Student: The target is a bacterial DUF86 domain-containing protein, with this sequence: MATAKKPKETKAAQKLSPLLRSAFEVLNHGLWHFFRSDTSTDMKFALLHVDQAIELILKECVRAAGKSIYRNPKETITIWGAYEILAGLNVVIPERADLELLHEERNSIQHKYANPTADDAAFHIDKAMRFIRRFLTDQLGIDVKDYVSAEFLDQLDD

The starting minibinder is: DKEELEEEIEEFMQVLRENLRELREQAEDIEEEVDEEIESDEVSDEEAEKLIELLEDYREFVDKFDRETIRALLEWAEEQLEEQ

In silico complex, binder last:
């Protein structure tokens, strides 16, 4: 077809969109905070970054499906808007409740109500990474092994 | 084509600007909390020094993220044009 301009591209030629590239950069930095120390400050940064990576991933899925990512001329959709659009596309997110708990923890951190412990962060990050692996594989054909530090993935699997 | 690519670039830029704004706001909020902890003497001098180093590292990350986001978007756009 006219859209296929060359011989079948190998997996090495698959390019991340700018949103996914940024999502992995933020995710890796959040995991770096998580594994760097046990301090509440590192855990705050870890959870804020991981929540942000999820938002970028959800927005990328909306964008890739050809749906508007704008809420108004100056703002893009919220994470809730992304969930609604994806539900309308029959994109199933069984992990949504886990992600909502993470997002609530992020809001609590922003409003100075939460000082997450390492155990709190581990709970949220485990759930978030299970979602990210499944969702990127299922929706975008992307393997997190290619973009998340192998050191972090090994430690998470422990 | 060119017009579609320009629209995609604008969409990416808007999401990425909003993301960067959030990172900066989050950094400012946590810096304020850390400054309050240090001023209240709730942490030792050693702990305070480590917190200051952490905030400096985070600030460097946000600045690097800003620059690399623009670079990554431009690289992606060039690759799209080369595939024509």
């Amino acid at each position: 077809m006219a859209t296929a301009k060359k011989p079948k591209e190998t997996k090495a030629a698959q390019k991340l969109s700018p949103l996914l590239r940024s999502a992995f950069e933020v995710l890796n930095h959040g995991l770096w905070h998580f594994f760097r120390s046990d301090t509440s400050t590192d855990m705050k940064f870890a959870l804020l970054h991981v929540d942000q990576a999820i938002e970028l991933i959800l927005k990328e899925c909306v964008r890739a499906a050809g749906k508007s990512i704008y809420r108004n001329p100056k703002e893009t959709i919220t994470i809730w808007g992304a969930y609604e659009i994806l539900a309308g596309l029959n994109v199933v997110i069984p992990e949504r409740a886990d992600l909502e708990l993470l997002h609530e923890e992020r809001n609590s951190i922003q409003h100075k109500y939460a000082n997450p412990t390492a155990d709190d962060a581990a709970f949220h990050i485990d759930k978030a990474m299970r979602f990210i692996r499944r969702f990127l594989t299922d929706q975008l054909g992307i393997d997190v092994k290619d973009y998340v530090s192998a050191e972090f993935l090994d430690q998470l699997d422990d | 084509d060119k017009e579609e690519l320009e629209e995609e670039i604008e969409e990416f830029m808007q999401v990425l600007r909003e993301n960067l704004r959030e990172l900066r706001e989050q950094a400012e909020d946590i810096e304020e909390e850390v400054d309050e902890e240090i001023e209240s003497d709730e942490v030792s001098d050693e702990e305070a020094e480590k917190l200051i180093e952490l905030l400096e590292d985070y600030r460097e990350f946000v600045d690097k993220f800003d620059r690399e986001t623009i670079r990554a978007l431009l690289e992606w756009a060039e690759e799209q044009l080369e595939e024509q």

Tutor: All structures and outcomes here come from prediction, and none from measurement.

Student: Is E28D a predicted improvement or a regression over the starting design, our initial template?

Tutor: Neither; it performs on par. Position 28, in the binder's first helix, makes no steady target contact with either acid, so shortening the side chain probably changes little that the target can sense.

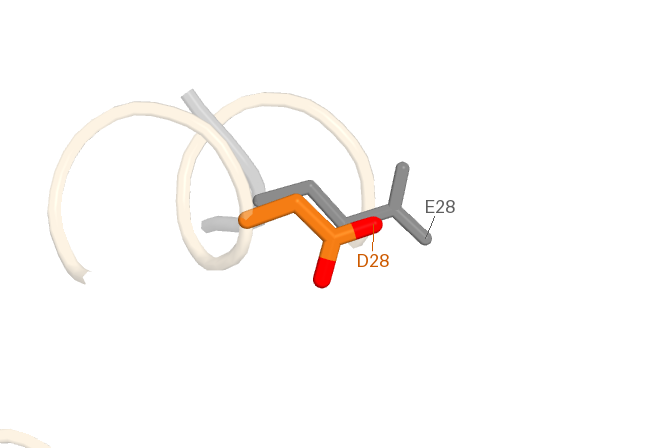
E28D, with no target residue near enough to draw; close-ups show the old side chain in gray, the new in orange and target residues in blue. In every panel, a dashed line is a polar contact in that particular model; the text follows the consensus of the predictions, so the two can differ.

Student: True or false: E36Y would boost the binder's predicted affinity.

Tutor: False; it stays level. Farther along the first helix, neither glutamate nor tyrosine settles against the target. An aromatic ring offers plenty of surface to bury, but it needs a partner.

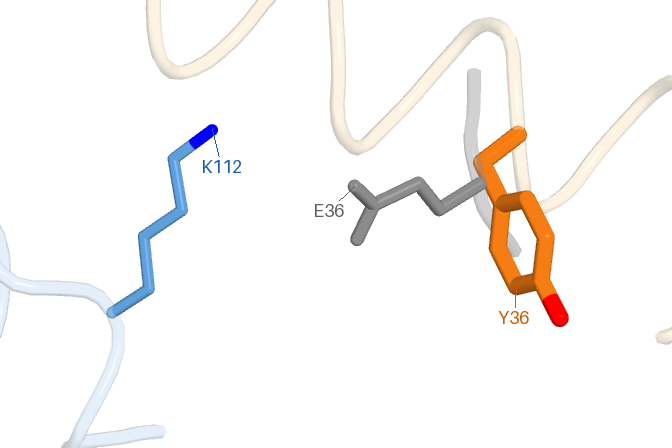
E36Y, shown with target K112.

Student: Up, down, or flat: modelled binding after E79Y?

Tutor: Flat. Near the end of the binder's second helix, E79 only grazes target K15, whereas tyrosine rests against target Q14 and K15. These polar side chains may be too exposed to reward the extra contact, and the template stays as it is.

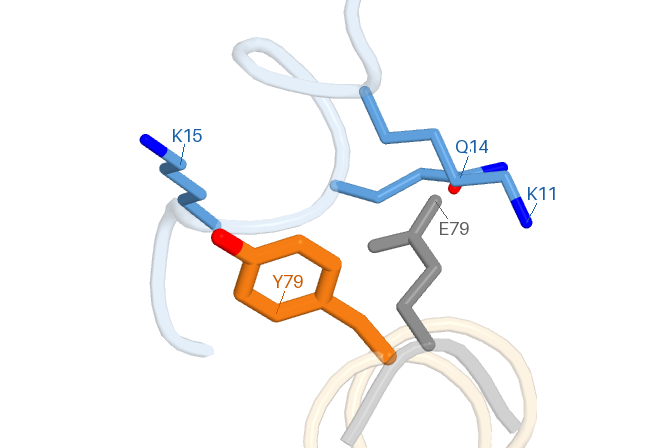
E79Y, shown with target K11, Q14 and K15.

Student: Does L54I improve predicted binding?

Tutor: Yes, and it becomes the template. In the second helix, leucine lies against target H33, R36, T41, D42 and F45. Isoleucine keeps all of these except H33, while binder E53 and D57 gain salt bridges to target R36. Branching closer to the backbone may suit this patch and let the neighboring acids reach the arginine.

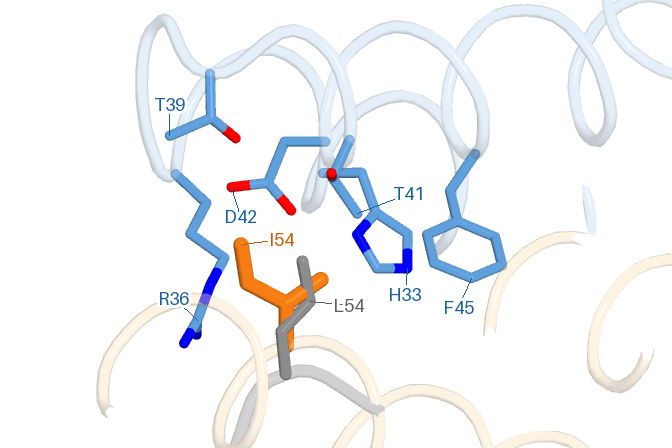
L54I, shown with target H33, R36, T41, D42 and F45.

Student: For computed binding, is V15R an improvement or a regression?

Tutor: A large regression. Valine, in the first helix, nestles against target L19, K59 and T76. With arginine, no reliable bound arrangement emerges, so there are no new contacts to describe. A long, positive side chain probably fits poorly where a compact nonpolar one sat, especially beside a lysine.

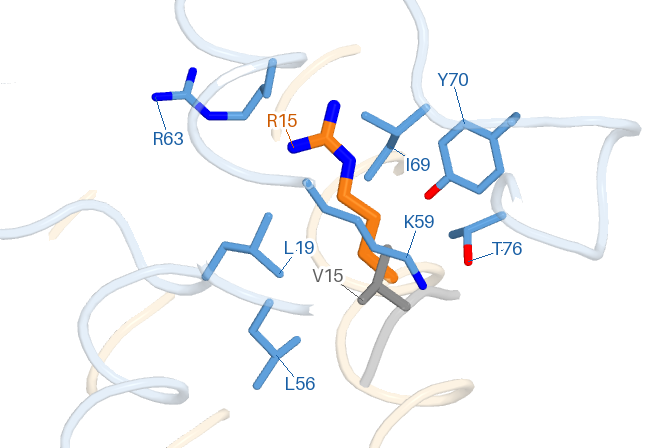
V15R, shown with target L19, K59, R63 and T76.

Student: True or false: E22D would raise the expected affinity.

Tutor: False; it is about the same. In the first helix, E22 forms a salt bridge with target R106 but also lies near the like-charged target E55. The shorter aspartate leaves both and just brushes target Q52. Losing an attraction and a repulsion together may cancel out.

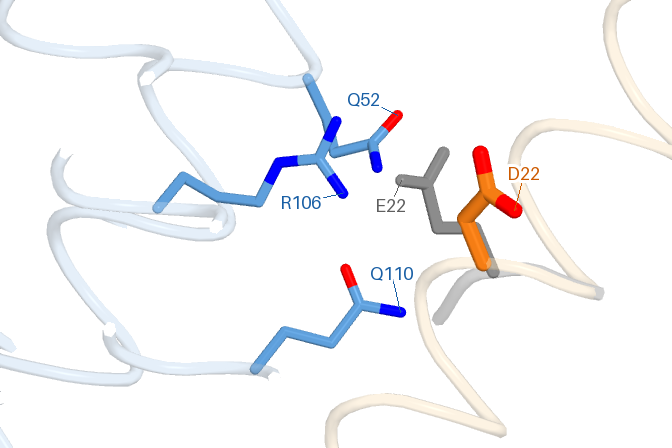
E22D, shown with target Q52, R106 and Q110.

Student: Up, down, or flat: predicted binding after F12L+L51A+A72Q?

Tutor: Flat. In the first helix, L12 keeps the phenylalanine's contacts with target P18, L19 and R63, but loses S17. In the second, A51 largely withdraws from target T41, while Q72 stays against target R21 and adds a hydrogen bond to E25. Binder E18 also loses its salt bridge to target K59. Gains could be masking losses, and the template is unchanged.

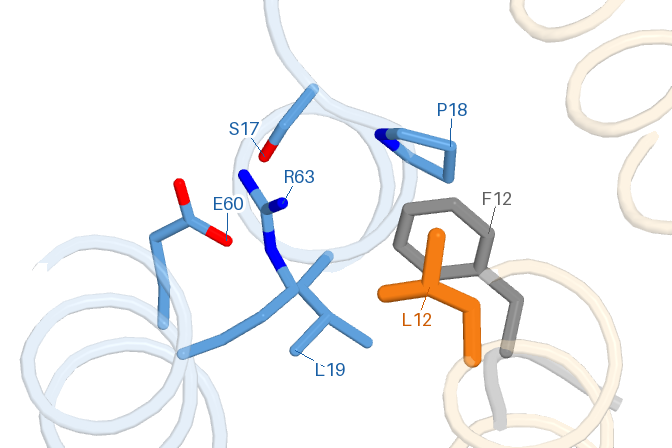
F12L, shown with target S17, P18, L19 and R63.

Student: Does E18L improve modelled binding?

Tutor: No, it makes it worse. From the first helix, E18 hydrogen-bonds to the side chain and backbone of T76 in a target loop, and pairs with target K59. Leucine lies against target E75 and T76 but can make none of those polar bonds. Since the previous variant loses the K59 bridge at no net cost, the bonds to T76 may be the more important loss.

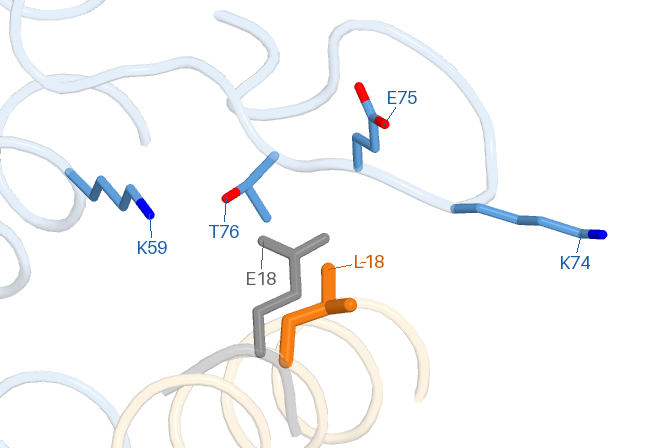
E18L, shown with target K59, E75 and T76.

Student: Is F12W+Q80E+E83Q a predicted improvement or a regression?

Tutor: A large regression. W12 touches target P18, L19 and R63 and loses S17, much as leucine does. Positions 80 and 83, at the binder's tail, have no steady target contact before or after. The contacts don't explain the drop. Tryptophan's bulk is a suspect, but the substitutions come together, so that remains a guess.

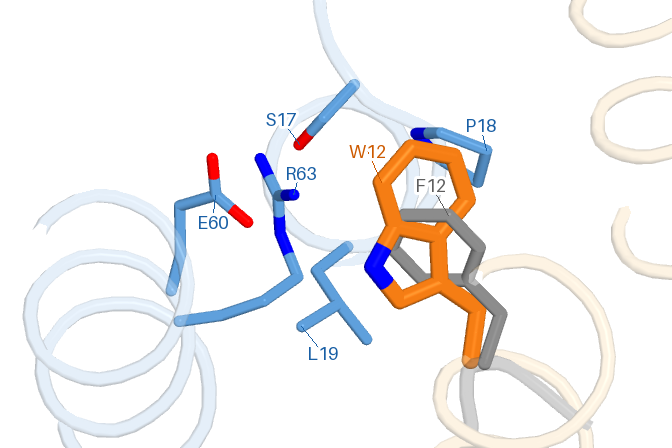
F12W, shown with target S17, P18, L19 and R63.

Student: True or false: E68F would boost computed affinity.

Tutor: True, it goes up, and this variant is the new template. In the second helix, E68 makes only glancing contact with target E25, another acid. Phenylalanine lies against target R21 and E25, whose side chains have nonpolar stems that a ring can cover. Binder E75 and E79 also gain salt bridges to R21, and binder W76 reaches target S17. Better packing and the removal of an acid beside an acid may both help.

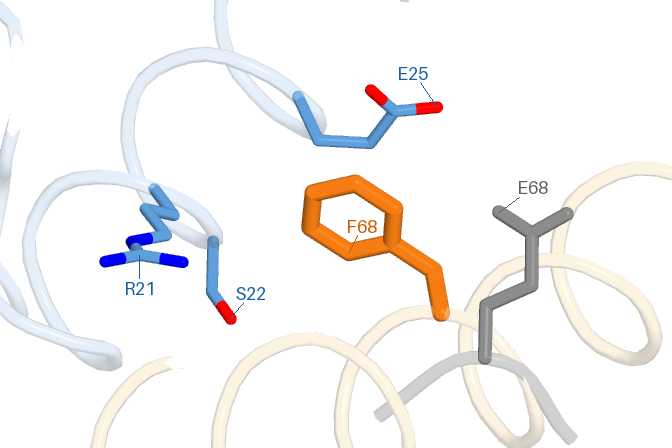
E68F, shown with target R21, S22 and E25.

Student: Up, down, or flat: expected binding after Y58D?

Tutor: Up, so it joins the template. Tyrosine, midway along the second helix, leans on target F45 and H49. Aspartate still touches F45 and hydrogen-bonds to target H33 and H49. Histidines can donate hydrogen bonds to a carboxylate, which plausibly makes a small acid a better match here than a large ring.

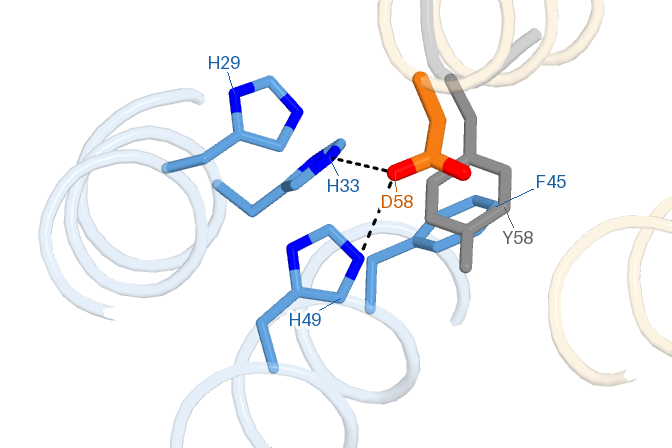
Y58D, shown with target H29, H33, F45 and H49.

Student: Does F12Q+N19S+F61W improve predicted binding?

Tutor: Yes, and the whole set is carried forward. Q12 retains target P18, L19 and R63, loses S17 and adds a hydrogen bond to the L19 backbone. Also in the first helix, S19 preserves the asparagine's hydrogen bond to target Q52 and rests against that residue instead of L56. In the second helix, W61 keeps target V26 and H29 while trading E25 for H49. The backbone bond, the smaller polar residue or the broader ring could each help, but this variant can't separate them.

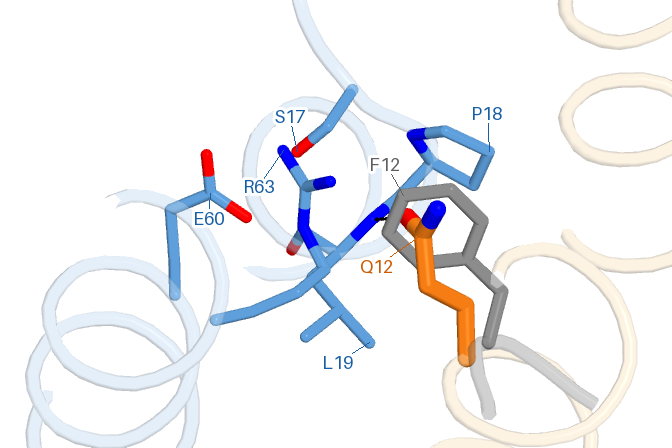
F12Q, shown with target S17, P18, L19 and R63.

Student: On this template, is E22D an improvement or a regression in modelled binding?

Tutor: Neither; it is on par again. Here the glutamate hydrogen-bonds to target Q52, besides pairing with R106 and sitting near E55. Aspartate keeps only a faint touch on Q52, suggesting that those interactions add up to little.

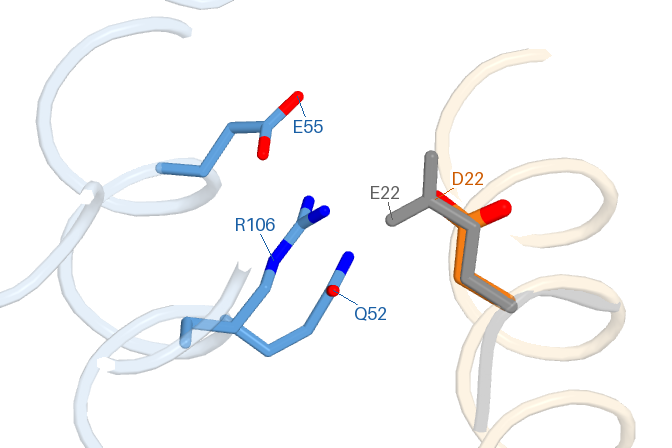
E22D, shown with target Q52, E55 and R106.

Student: True or false: L16Y would increase predicted affinity.

Tutor: False; it goes down. Leucine, in the first helix, sits against target P18 and L19. Tyrosine keeps both, hydrogen-bonds to their backbone and reaches target S22. However, binder S19 and L23 lose their packing against target Q52, and binder W76 leaves target S17. The larger ring may nudge the binder out of its fit, outweighing the bonds it gains.

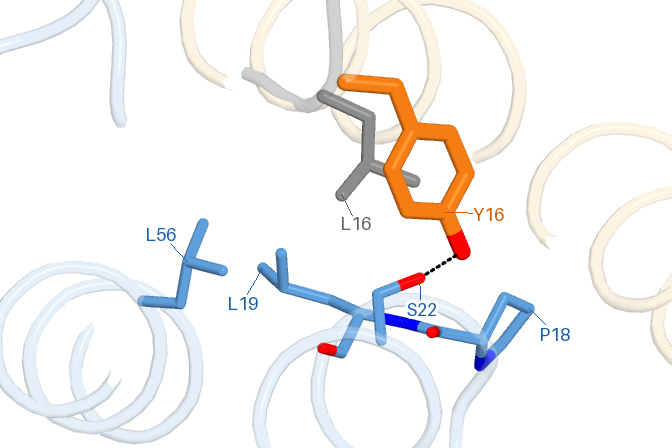
L16Y, shown with target P18, L19 and S22.

Student: Up, down, or flat: computed binding after E11A+E22K+D57N?

Tutor: Flat. In the first helix, A11 touches target I69 and Y70, as the glutamate does. K22 gives up target Q52 and R106 and pairs with E55, but comes near the positive K59, swapping one mixed set of charges for another. In the second helix, N57 stays against target W32 but loses the salt bridge to R36, and binder I54 also loses touch with R36. These effects may be small or offsetting, and the template stands.

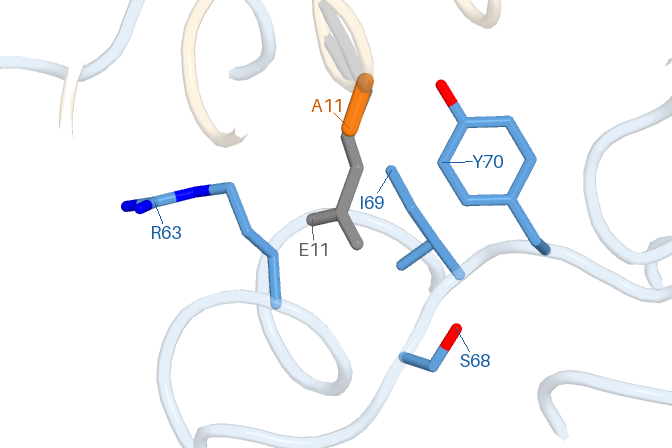
E11A, shown with target I69 and Y70.

Student: Does I30Y improve expected binding?

Tutor: No, it makes it far worse. Isoleucine, in the first helix, fits against target K44 and F45. The tyrosine variant yields no trustworthy complex, so its contacts are unknown. The likeliest reading is that the space is too tight for a long, rigid ring.

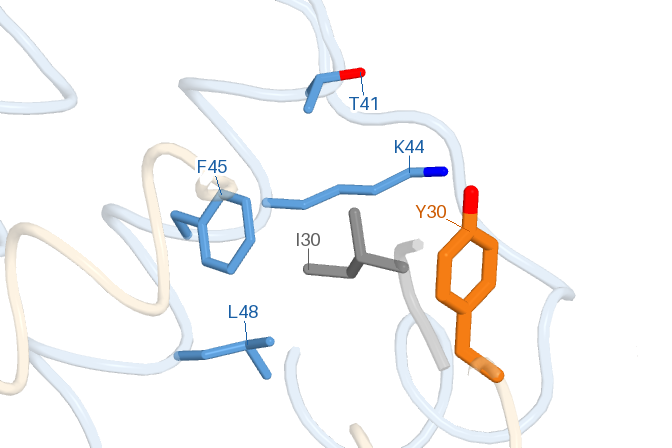
I30Y laid onto the earlier design's pose, shown with target T41, K44, F45 and L48.

Student: Is Q12M a predicted improvement or a regression?

Tutor: Neither, so glutamine stays. Methionine touches the same target P18, L19 and R63 but lacks the hydrogen bond to the L19 backbone. That bond therefore looks dispensable, and filling the space with a side chain of suitable size may matter more.

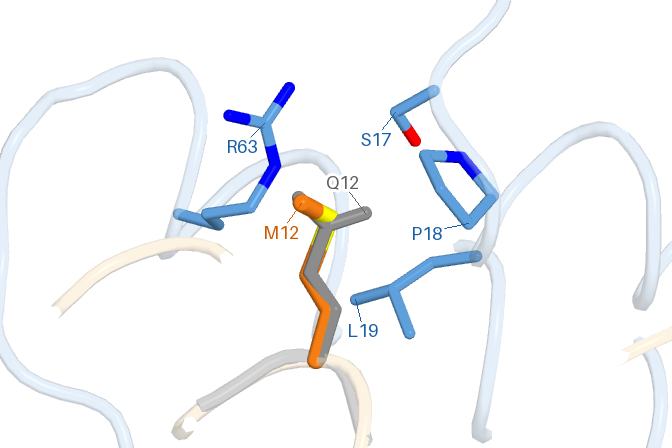
Q12M, shown with target S17, P18, L19 and R63.

Student: Which design comes out best overall?

Tutor: The one carrying F12Q+N19S+L54I+Y58D+F61W+E68F. It is predicted to bind far better than the start, with a confidently modelled interface. Its sequence is: DKEELEEEIEEQMQVLRESLRELREQAEDIEEEVDEEIESDEVSDEEAEKLIEILEDDREWVDKFDRFTIRALLEWAEEQLEEQ

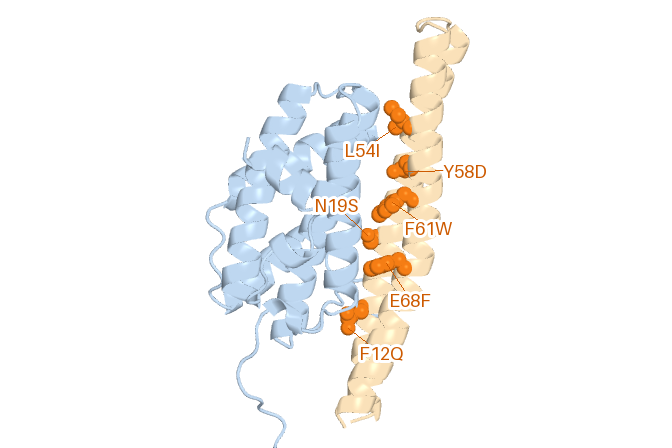
The final complex, with the target in pale blue, the binder in pale orange and side chains that differ from the start as orange spheres.

Student: What does this target want from a binder?

Tutor: Along the first helix, the predictions favor compact nonpolar side chains: V15 and L16 against target L19, and I30 against target F45. They also favor E18, which can hydrogen-bond to target T76. Position 12 accepts glutamine or methionine, and position 22 is fairly forgiving.

Along the second helix, they favor isoleucine at 54 beside target R36 and F45, aspartate at 58 facing target H33 and H49, and phenylalanine at 68 over target R21 and E25. Binder S19 and W61 belong to the best design, though their separate contributions are unknown.

The predictions argue against arginine at 15, tyrosine at 16 or 30, leucine at 18 and, less certainly, tryptophan at 12. The substitutions at 28, 36 and 79, off the interface or at its edge, bring no predicted gain. Overall, the models favor side chains that match the size and polarity of the target patch they face, and added bulk or extra contacts are no assurance of that.